# Edits to a minibinder against a Halomonas diguanylate cyclase

The target was a diguanylate cyclase from an unclassified Halomonas, possibly a single domain of it.

Target sequence: MGEDLTLAISAYEISSLNMHLEHERKALAEANQRLEQLAHFDPLTQVWNRYRIEEAINAELVAAKRYAAAFALLLFDVDNFKQINDAHGHSVGDEVLVALARLVESSLRGCDHLGRWGGEEFIVLATHSEVGAAIGLAERLRSLVAELRIEGLDQTITVSIGVAVWQPGDSCKTLISRADNAMYRAKHGGRNRVEVVLEPATAL

Starting binder sequence: SSSNKPTSLVFTNIESILTDDEFLKYYSKEQLEGFIKFYKEKVKEFKEEGDDELAEIAEIKLKKMEEEYEKRFLNGNQ

Predicted structure:
């Protein structure tokens, strides 16, 4: 009789403890998820942050060298973004960035990734992409962005895109530098355009 | 012209996209040599590892780059 009651009380106490442990595990999992969100995602656009996209680029460099698989970077910038902010306020500028990110993400394959590289700069990691495919993607994105309409904004939004395709011997730094050089040329060549740099602007 | 300093290519009105083979002519001699060396090594590695499908893909790429190199830098430059 006393042993049966003691076992019943102990079973109840164990069950109650297990319920509390499950609540604590859920809270810890939620906290960990929030930490991973902060570590990997841009808080405004919810695309990958710079750290996460660089990590993916480095992983793709290893895979490209191992399997001889081409990939490309598309680095792009919102044309005249400062003017948009100055004329319409930062809240509208943020809406432009969010709308742009949503449009670009919806246009990518599941194996492609979008990251926020800077304030109004974005980068696409296009896996399994050689030069023709990368240029085709870049031009499609440029054209779609030029058709983007944001409620309350009469201004056409455009991007300038620099494309770089992996070459043997590339590091993350050289590949990004080539994409950045191409984007710089697109911006200063008239904006709303795609440029490709196949060879670094070095040996002058 | 035999300029070895391509800087960038501008692609506006890109709806008629060039094939990857058509882009080979824009690579410098040194870049083609780098590609050829890389793919030669990969063909050998893939064959040694028994990765016949990867080896075949690499061989196709290597042949195209060798053909472009020969066309521009070995044949017809005499």

All structures here were predicted, and every binding outcome was computed from their interfaces rather than measured.

## The binder's second helix and its surroundings

With Q31Y+E49K in place, predicted binding fell relative to the parent (the best design so far, here the starting binder). In the binder's second helix, Q31 had hydrogen-bonded to target Q167 and the backbone of L198, while E49 had formed a salt bridge with target R66. Lysine would turn that attraction into repulsion, but the mutant could not be placed reliably, so the cause remained uncertain.

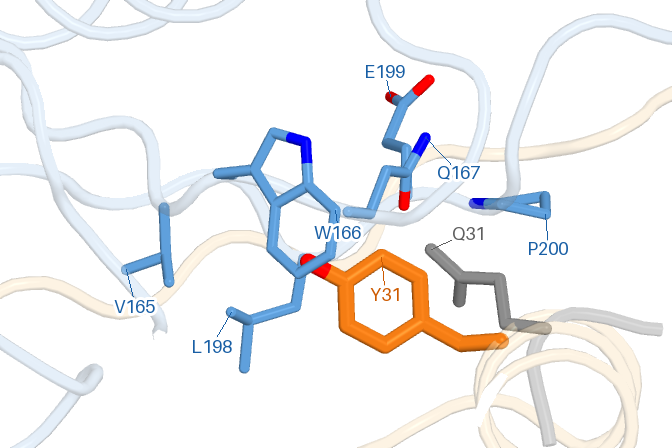
Q31Y beside target Q167, L198, E199 and P200, with the old side chain gray, the new one orange and target residues blue. Each close-up shows one of several predicted models, with close polar atoms joined by dashes; a bond that most other predictions lack is treated as absent in the text.

Per the model, Q31E+F38V probably lowered affinity sharply. Binder F38 had nestled among target K65, A68, W166 and P168, a span that valine is likely too short to cover. Glutamate at 31 would also bring a negative charge near target E199. Both explanations were inferences, since no dependable complex emerged.

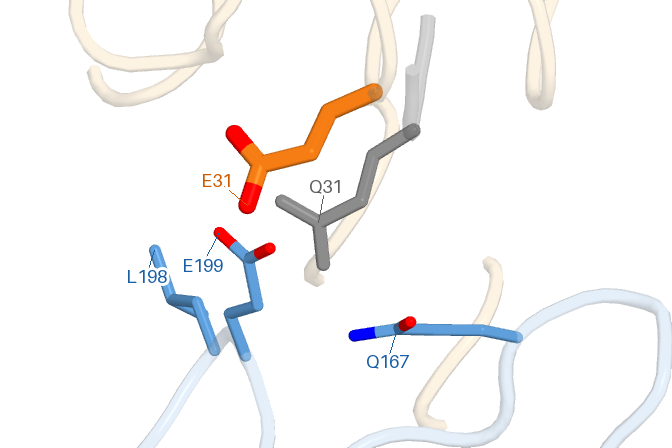
Q31E near target Q167, L198 and E199, with the mutant overlaid on the earlier design's pose.

The predicted outcome of I17S+F23V+E49D was a loss of binding. F23, in the binder's first helix, had covered target V131, G132 and I135, whereas valine reached only V131. The shorter D49 lost the salt bridge to target R66, and loop position 17 made no lasting contact either way. Insufficient reach at 23, 49 or both was a plausible cause.

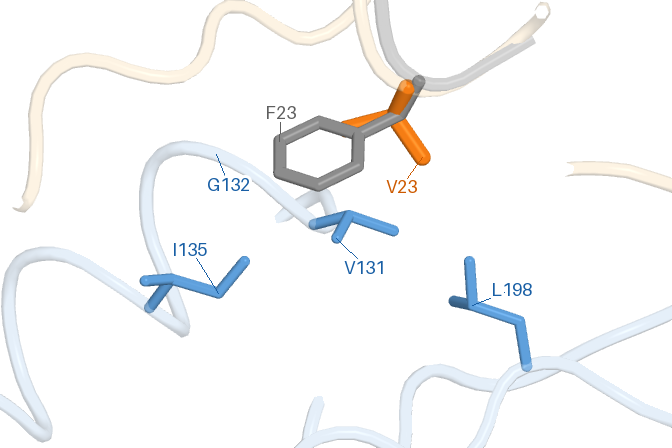
F23V beside target V131, G132, I135 and L198.

With T7I+V10P+F35W present, the binder's modelled hold on the target loosened greatly. In the binder's strand, T7 had grazed target L198 and E199 and V10 had rested against target E195, while helical F35 had met target Q167 and P168. The mutant's placement was unreliable. Proline lacks an amide hydrogen and distorts strands, so V10P may have disrupted pairing with the target's strand.

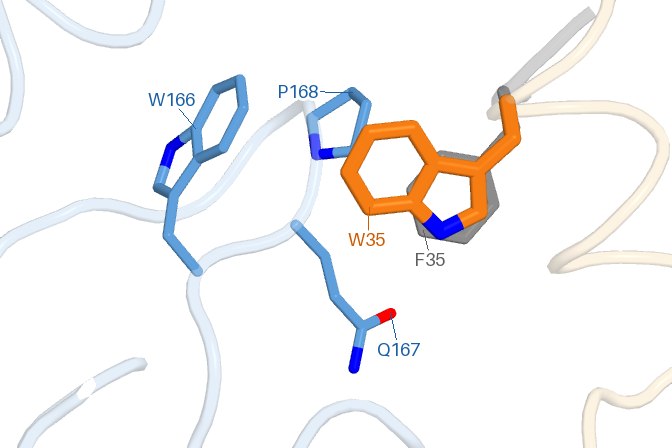
F35W beside target W166, Q167 and P168.

With Q31M+I57K in place, predicted binding was stronger than for the parent. M31 gave up glutamine's hydrogen bonds and lay along target Q167, L198, E199 and P200, where a flexible, nonpolar chain plausibly fitted better. Binder Y39 lost its contact with target A68. Position 57, in the third helix, stayed off the interface, making M31 the likelier contributor, though it was not tested alone. Both edits were carried forward.

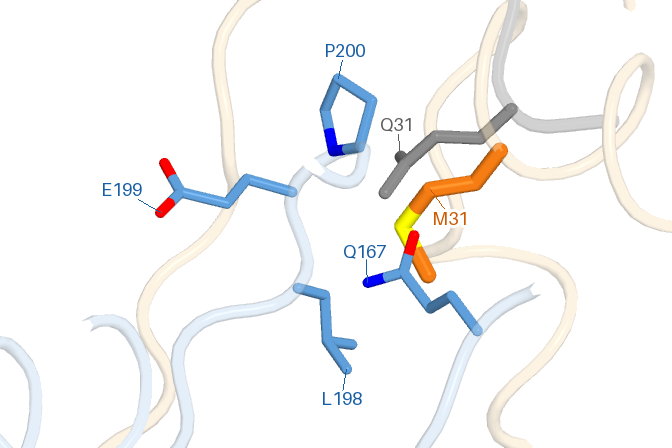
Q31M among target Q167, L198, E199 and P200.

## The paired strand and the second helix

With L9M+F35P in place, computed binding fell. M9 kept the backbone hydrogen bond to target V196, but its side chain shifted from V196 to L198. P35 touched target P168 without reaching Q167, and proline may also have bent the helix. Binder Y27 lost target L198 and M31 lost target Q167, which new contacts from binder Y39 and L54 apparently did not offset.

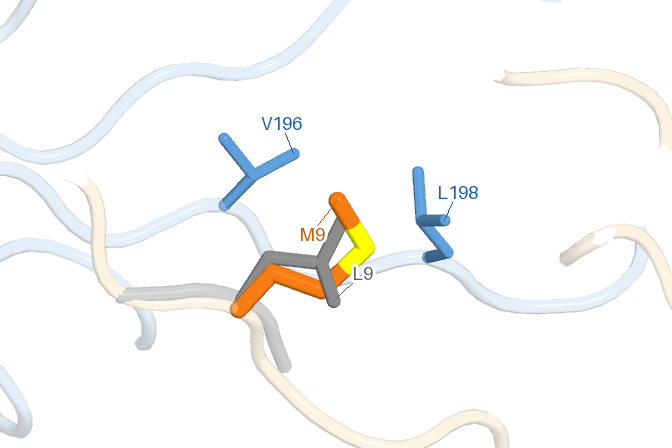
L9M beside target V196 and L198.

Per the model, S8W+V10N probably left affinity about unchanged. W8 traded serine's hydrogen bond to target E195 for a broad contact with target N181, A182, R185 and V197. N10 stayed against target E195 and hydrogen-bonded to it and to the backbone of V194. These strand positions thus seemed tolerant, although the added contacts brought no clear benefit. The parent was retained.

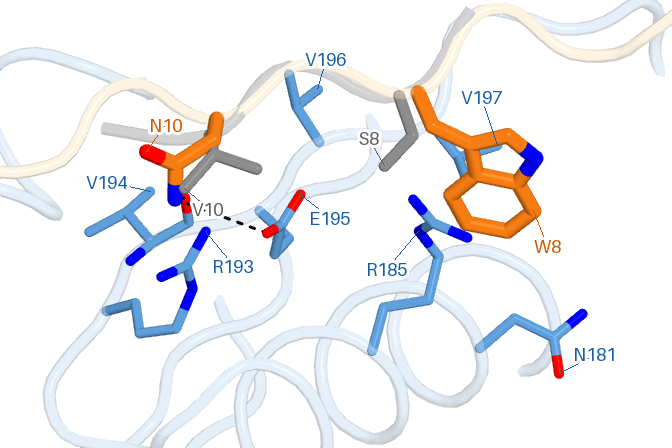
S8W+V10N near target N181, R185 and the strand from R193 to V197.

The predicted outcome of P6I+F38Y was a loss of binding. P6, just before the binder's strand, had leaned on target E199, which isoleucine only brushed. Y38 kept target A68, W166 and P168 and hydrogen-bonded to the backbones of A64 and A68, but lost K65. Those bonds may not have repaid the cost of burying a hydroxyl, or the loss may have come from position 6.

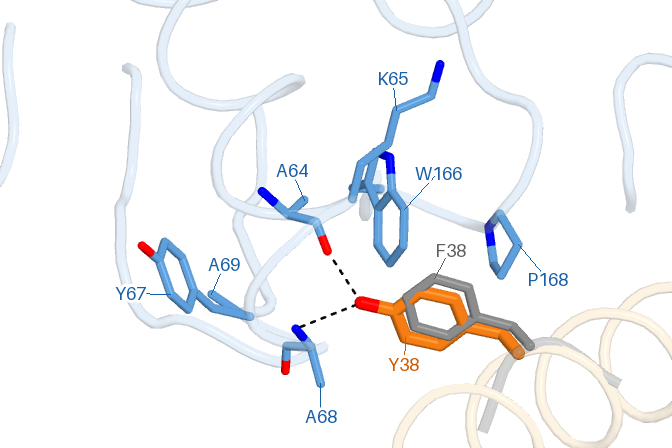
F38Y near target A64, K65, A68, W166 and P168.

With N13Q+K42R present, the modelled hold on the target loosened. The backbone of binder loop residue N13 had hydrogen-bonded to target E139, whereas Q13 only skimmed E139 and R142. R42 preserved lysine's bonds to the backbones of target K65 and R66, and also pressed against R66. Either the lost loop bond or the closer meeting of positive side chains could have been responsible.

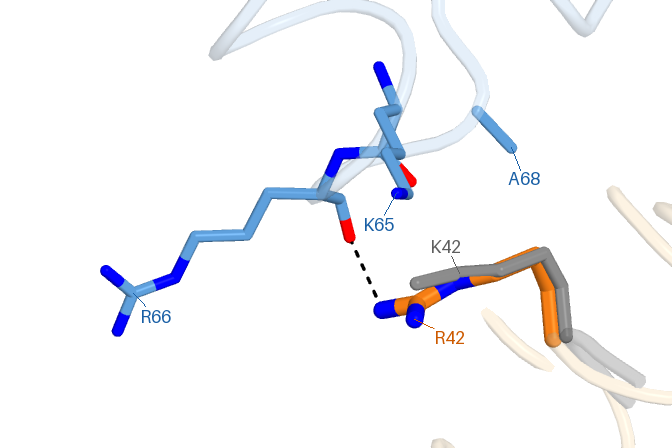
K42R beside target K65, R66 and A68.

With Y26F+F38E+Y39F in place, predicted binding was far weaker than for the parent, and the complex could not be modelled with confidence. Binder Y26 and Y39 had made only marginal contact with target L198 and A68, respectively. The likeliest culprit was F38E, which replaced a ring lying against target W166 and P168 with a charge that is costly to bury.

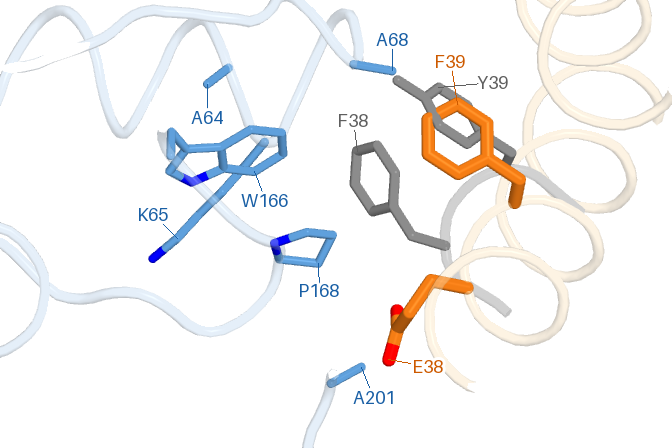
F38E+Y39F near target A64, K65, A68, W166 and P168.

With L9W+Y26F+Y27K in place, computed binding fell steeply. W9 bonded through its backbone to target L198 instead of V196, suggesting that the bulky ring had shifted the strand pairing. K27 lost the contact that tyrosine had made from its loop with target L198, and binder M31 lost target P200. F26 remained peripheral, so positions 9 and 27 were the stronger suspects.

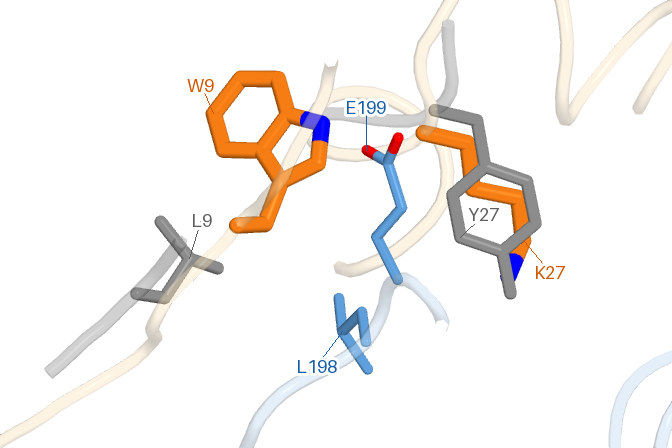
L9W+Y27K near target L198 and E199, with the old binder overlaid on the new pose.

## The strand's ends and the loops

Per the model, T7V+S28P+F35W probably boosted affinity. Where threonine had made only glancing contact, V7 formed a backbone hydrogen bond with target L198, extending the strand pairing. P28 settled against target L198 and P200, and the larger ring of W35 added target W166 to Q167 and P168. Each could have helped, and the result suggested that F35W had not driven the earlier loss alongside V10P. All three edits entered the parent.

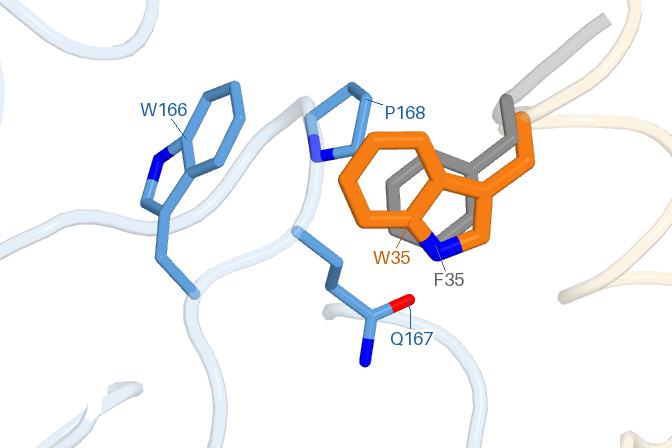
F35W against target W166, Q167 and P168.

The predicted outcome of I14P+Y26F was a gain in binding. P14 made only light contact with target E139, R142 and S143, and F26, like tyrosine, merely grazed target L198. These contacts explained little, but the backbone of binder T12 gained a hydrogen bond to target R142, perhaps because proline stiffened the loop. Both edits were kept.

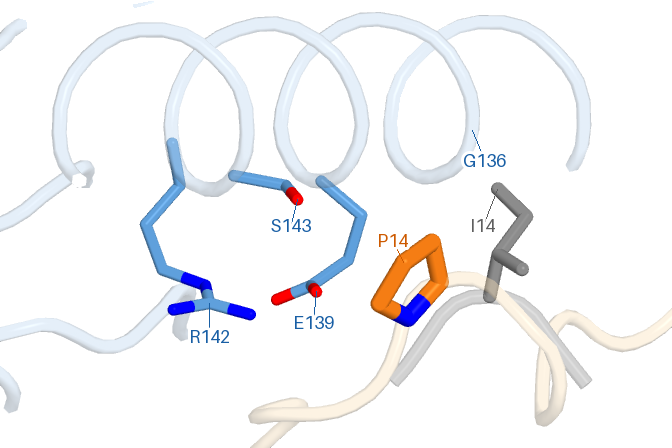
I14P near target G136, E139, R142 and S143.

With V7I+M31Q present, the modelled hold on the target loosened greatly. I7 retained the backbone bond to target L198. Q31 hydrogen-bonded to target Q167 and the backbone of E199 but no longer lay against L198 or P200, and binder P28 also lost P200. This agreed with the earlier gain on introducing M31, pointing to nonpolar contact over hydrogen bonding here, although an effect of I7 could not be excluded.

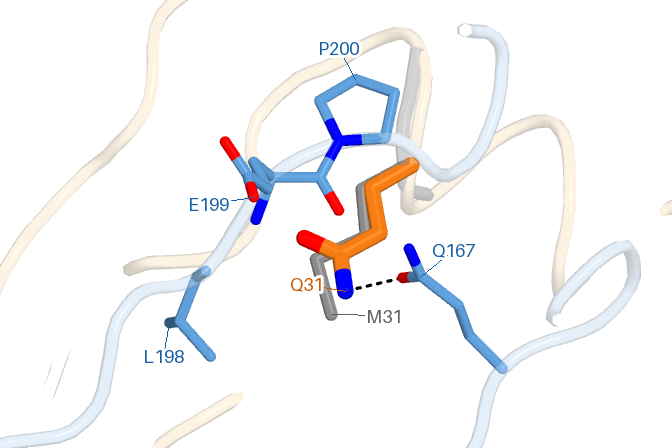
M31Q among target Q167, L198, E199 and P200.

With L9I+P14A+P28S in place, predicted binding was weaker than for the parent. I9 reproduced leucine's contacts with target V196. S28 lost target L198 and hardly reached P200, while A14 only brushed target E139. The bond from binder T12 to target R142 disappeared, as did the contacts of binder F11 with target E139 and binder M31 with target Q167. The prolines may therefore have been holding their neighbors in position.

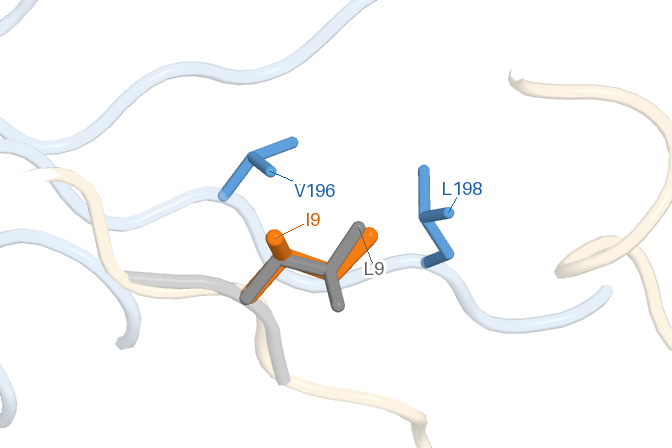
L9I beside target V196 and L198.

## The first helix and adjoining contacts

With D20Y+W35T in place, computed binding fell. Binder D20 had sat near the similarly charged target E130 while hydrogen-bonding to the backbone of target G132. Tyrosine removed the repulsion but also that bond. T35 scarcely reached target P168 and lost W166 and Q167, so the missing tryptophan ring may have accounted for much of the decline.

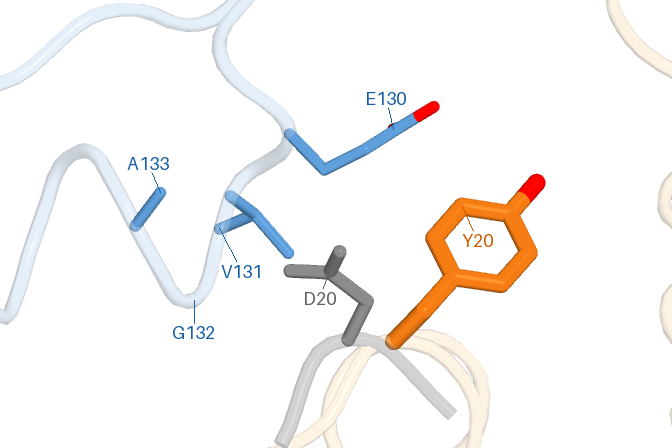
D20Y beside target E130, V131, G132 and A133.

Per the model, V7A+P14Q+D20E probably lowered affinity. A7 kept the backbone bond to target L198. E20 bonded to the backbones of target V131, G132 and A133, though its charge remained near E130. Q14 left the interface, and binder F11, T12 and I17 lost contacts with target E139, R142 and G136, respectively. As with P14A, removing the proline seemed to unsettle the loop, but the edit was not isolated.

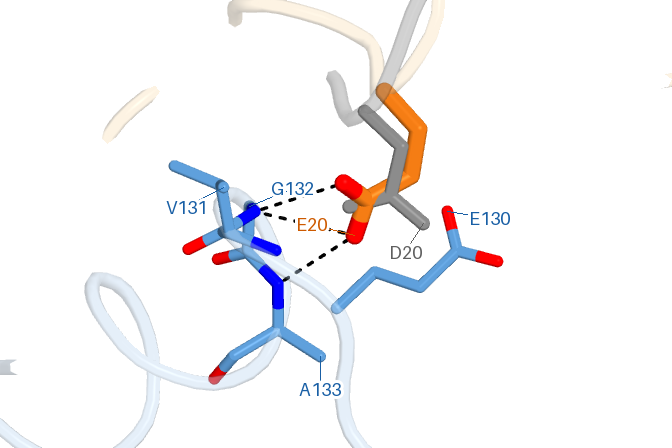
D20E beside target E130, V131, G132 and A133.

The predicted outcome of F23M+E30N was a gain in binding. M23 lost target G132 but spanned both V131 and I135, which valine had not managed. N30, in the second helix, touched target P200 as glutamate had, while removing a negative charge from the neighborhood of target E199. That might have helped, but the contacts did not explain the gain, since binder N13, P28 and F38 each lost some. Both edits were carried forward.

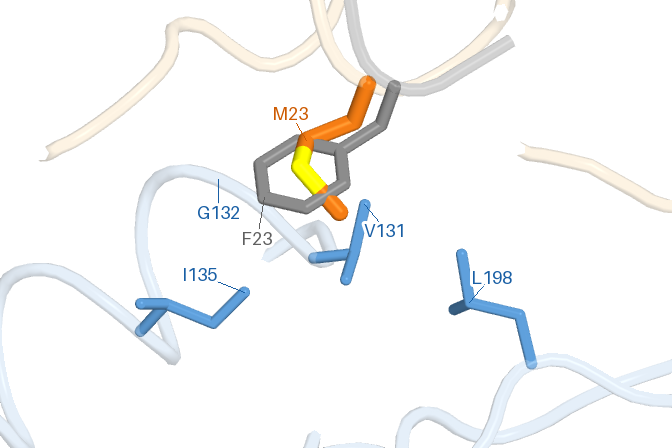
F23M beside target V131, G132, I135 and L198.

## The whole interface

The best design overall carried T7V+I14P+F23M+Y26F+S28P+E30N+Q31M+F35W+I57K. It was predicted to bind far better than the starting binder, through a confidently modelled interface.

Final binder sequence: SSSNKPVSLVFTNPESILTDDEMLKFYPKNMLEGWIKFYKEKVKEFKEEGDDELAEKAEIKLKKMEEEYEKRFLNGNQ

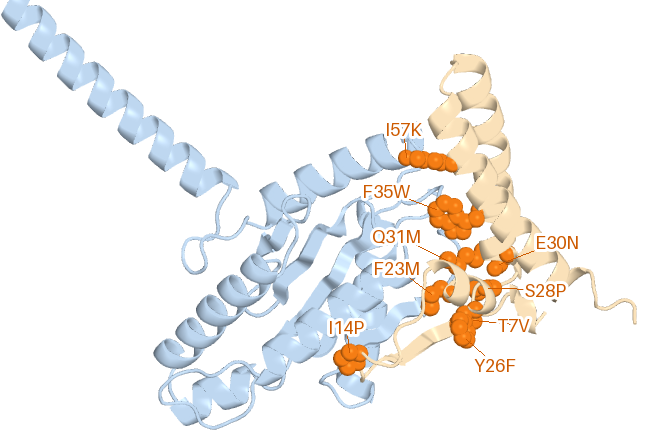
The final complex, with the target pale blue, the binder pale orange and side chains that differ from the start shown as orange spheres.

## What the target wants from a binder

The predictions favored a binder strand whose V7, L9 and F11 paired through their backbones with target L198, V196 and V194. A medium-sized aliphatic side chain suited position 9, while 8 and 10 allowed more variety. Proline was favored in the loops, at 14 near target E139 and R142 and at 28 against target L198.

Around the strand, the models favored nonpolar side chains with enough reach: methionine at 23 across target V131 and I135, tyrosine at 27 against L198, and methionine at 31 along L198 and P200. Target W166 and P168 were best met by tryptophan at 35 and phenylalanine at 38. The favored design also kept polar anchors, with D20 bonding to the backbones of target G132 and A133, K42 to those of target K65 and R66, and K61 pairing with target E130.

The predictions argued against proline within the strand or at 35, tryptophan at 9, small side chains at 23, 35 or 38, and polar or charged replacements at 31 or 38. Added hydrogen bonds did not by themselves signal better predicted binding. Because every mutant combined edits, these preferences for individual positions remained inferences.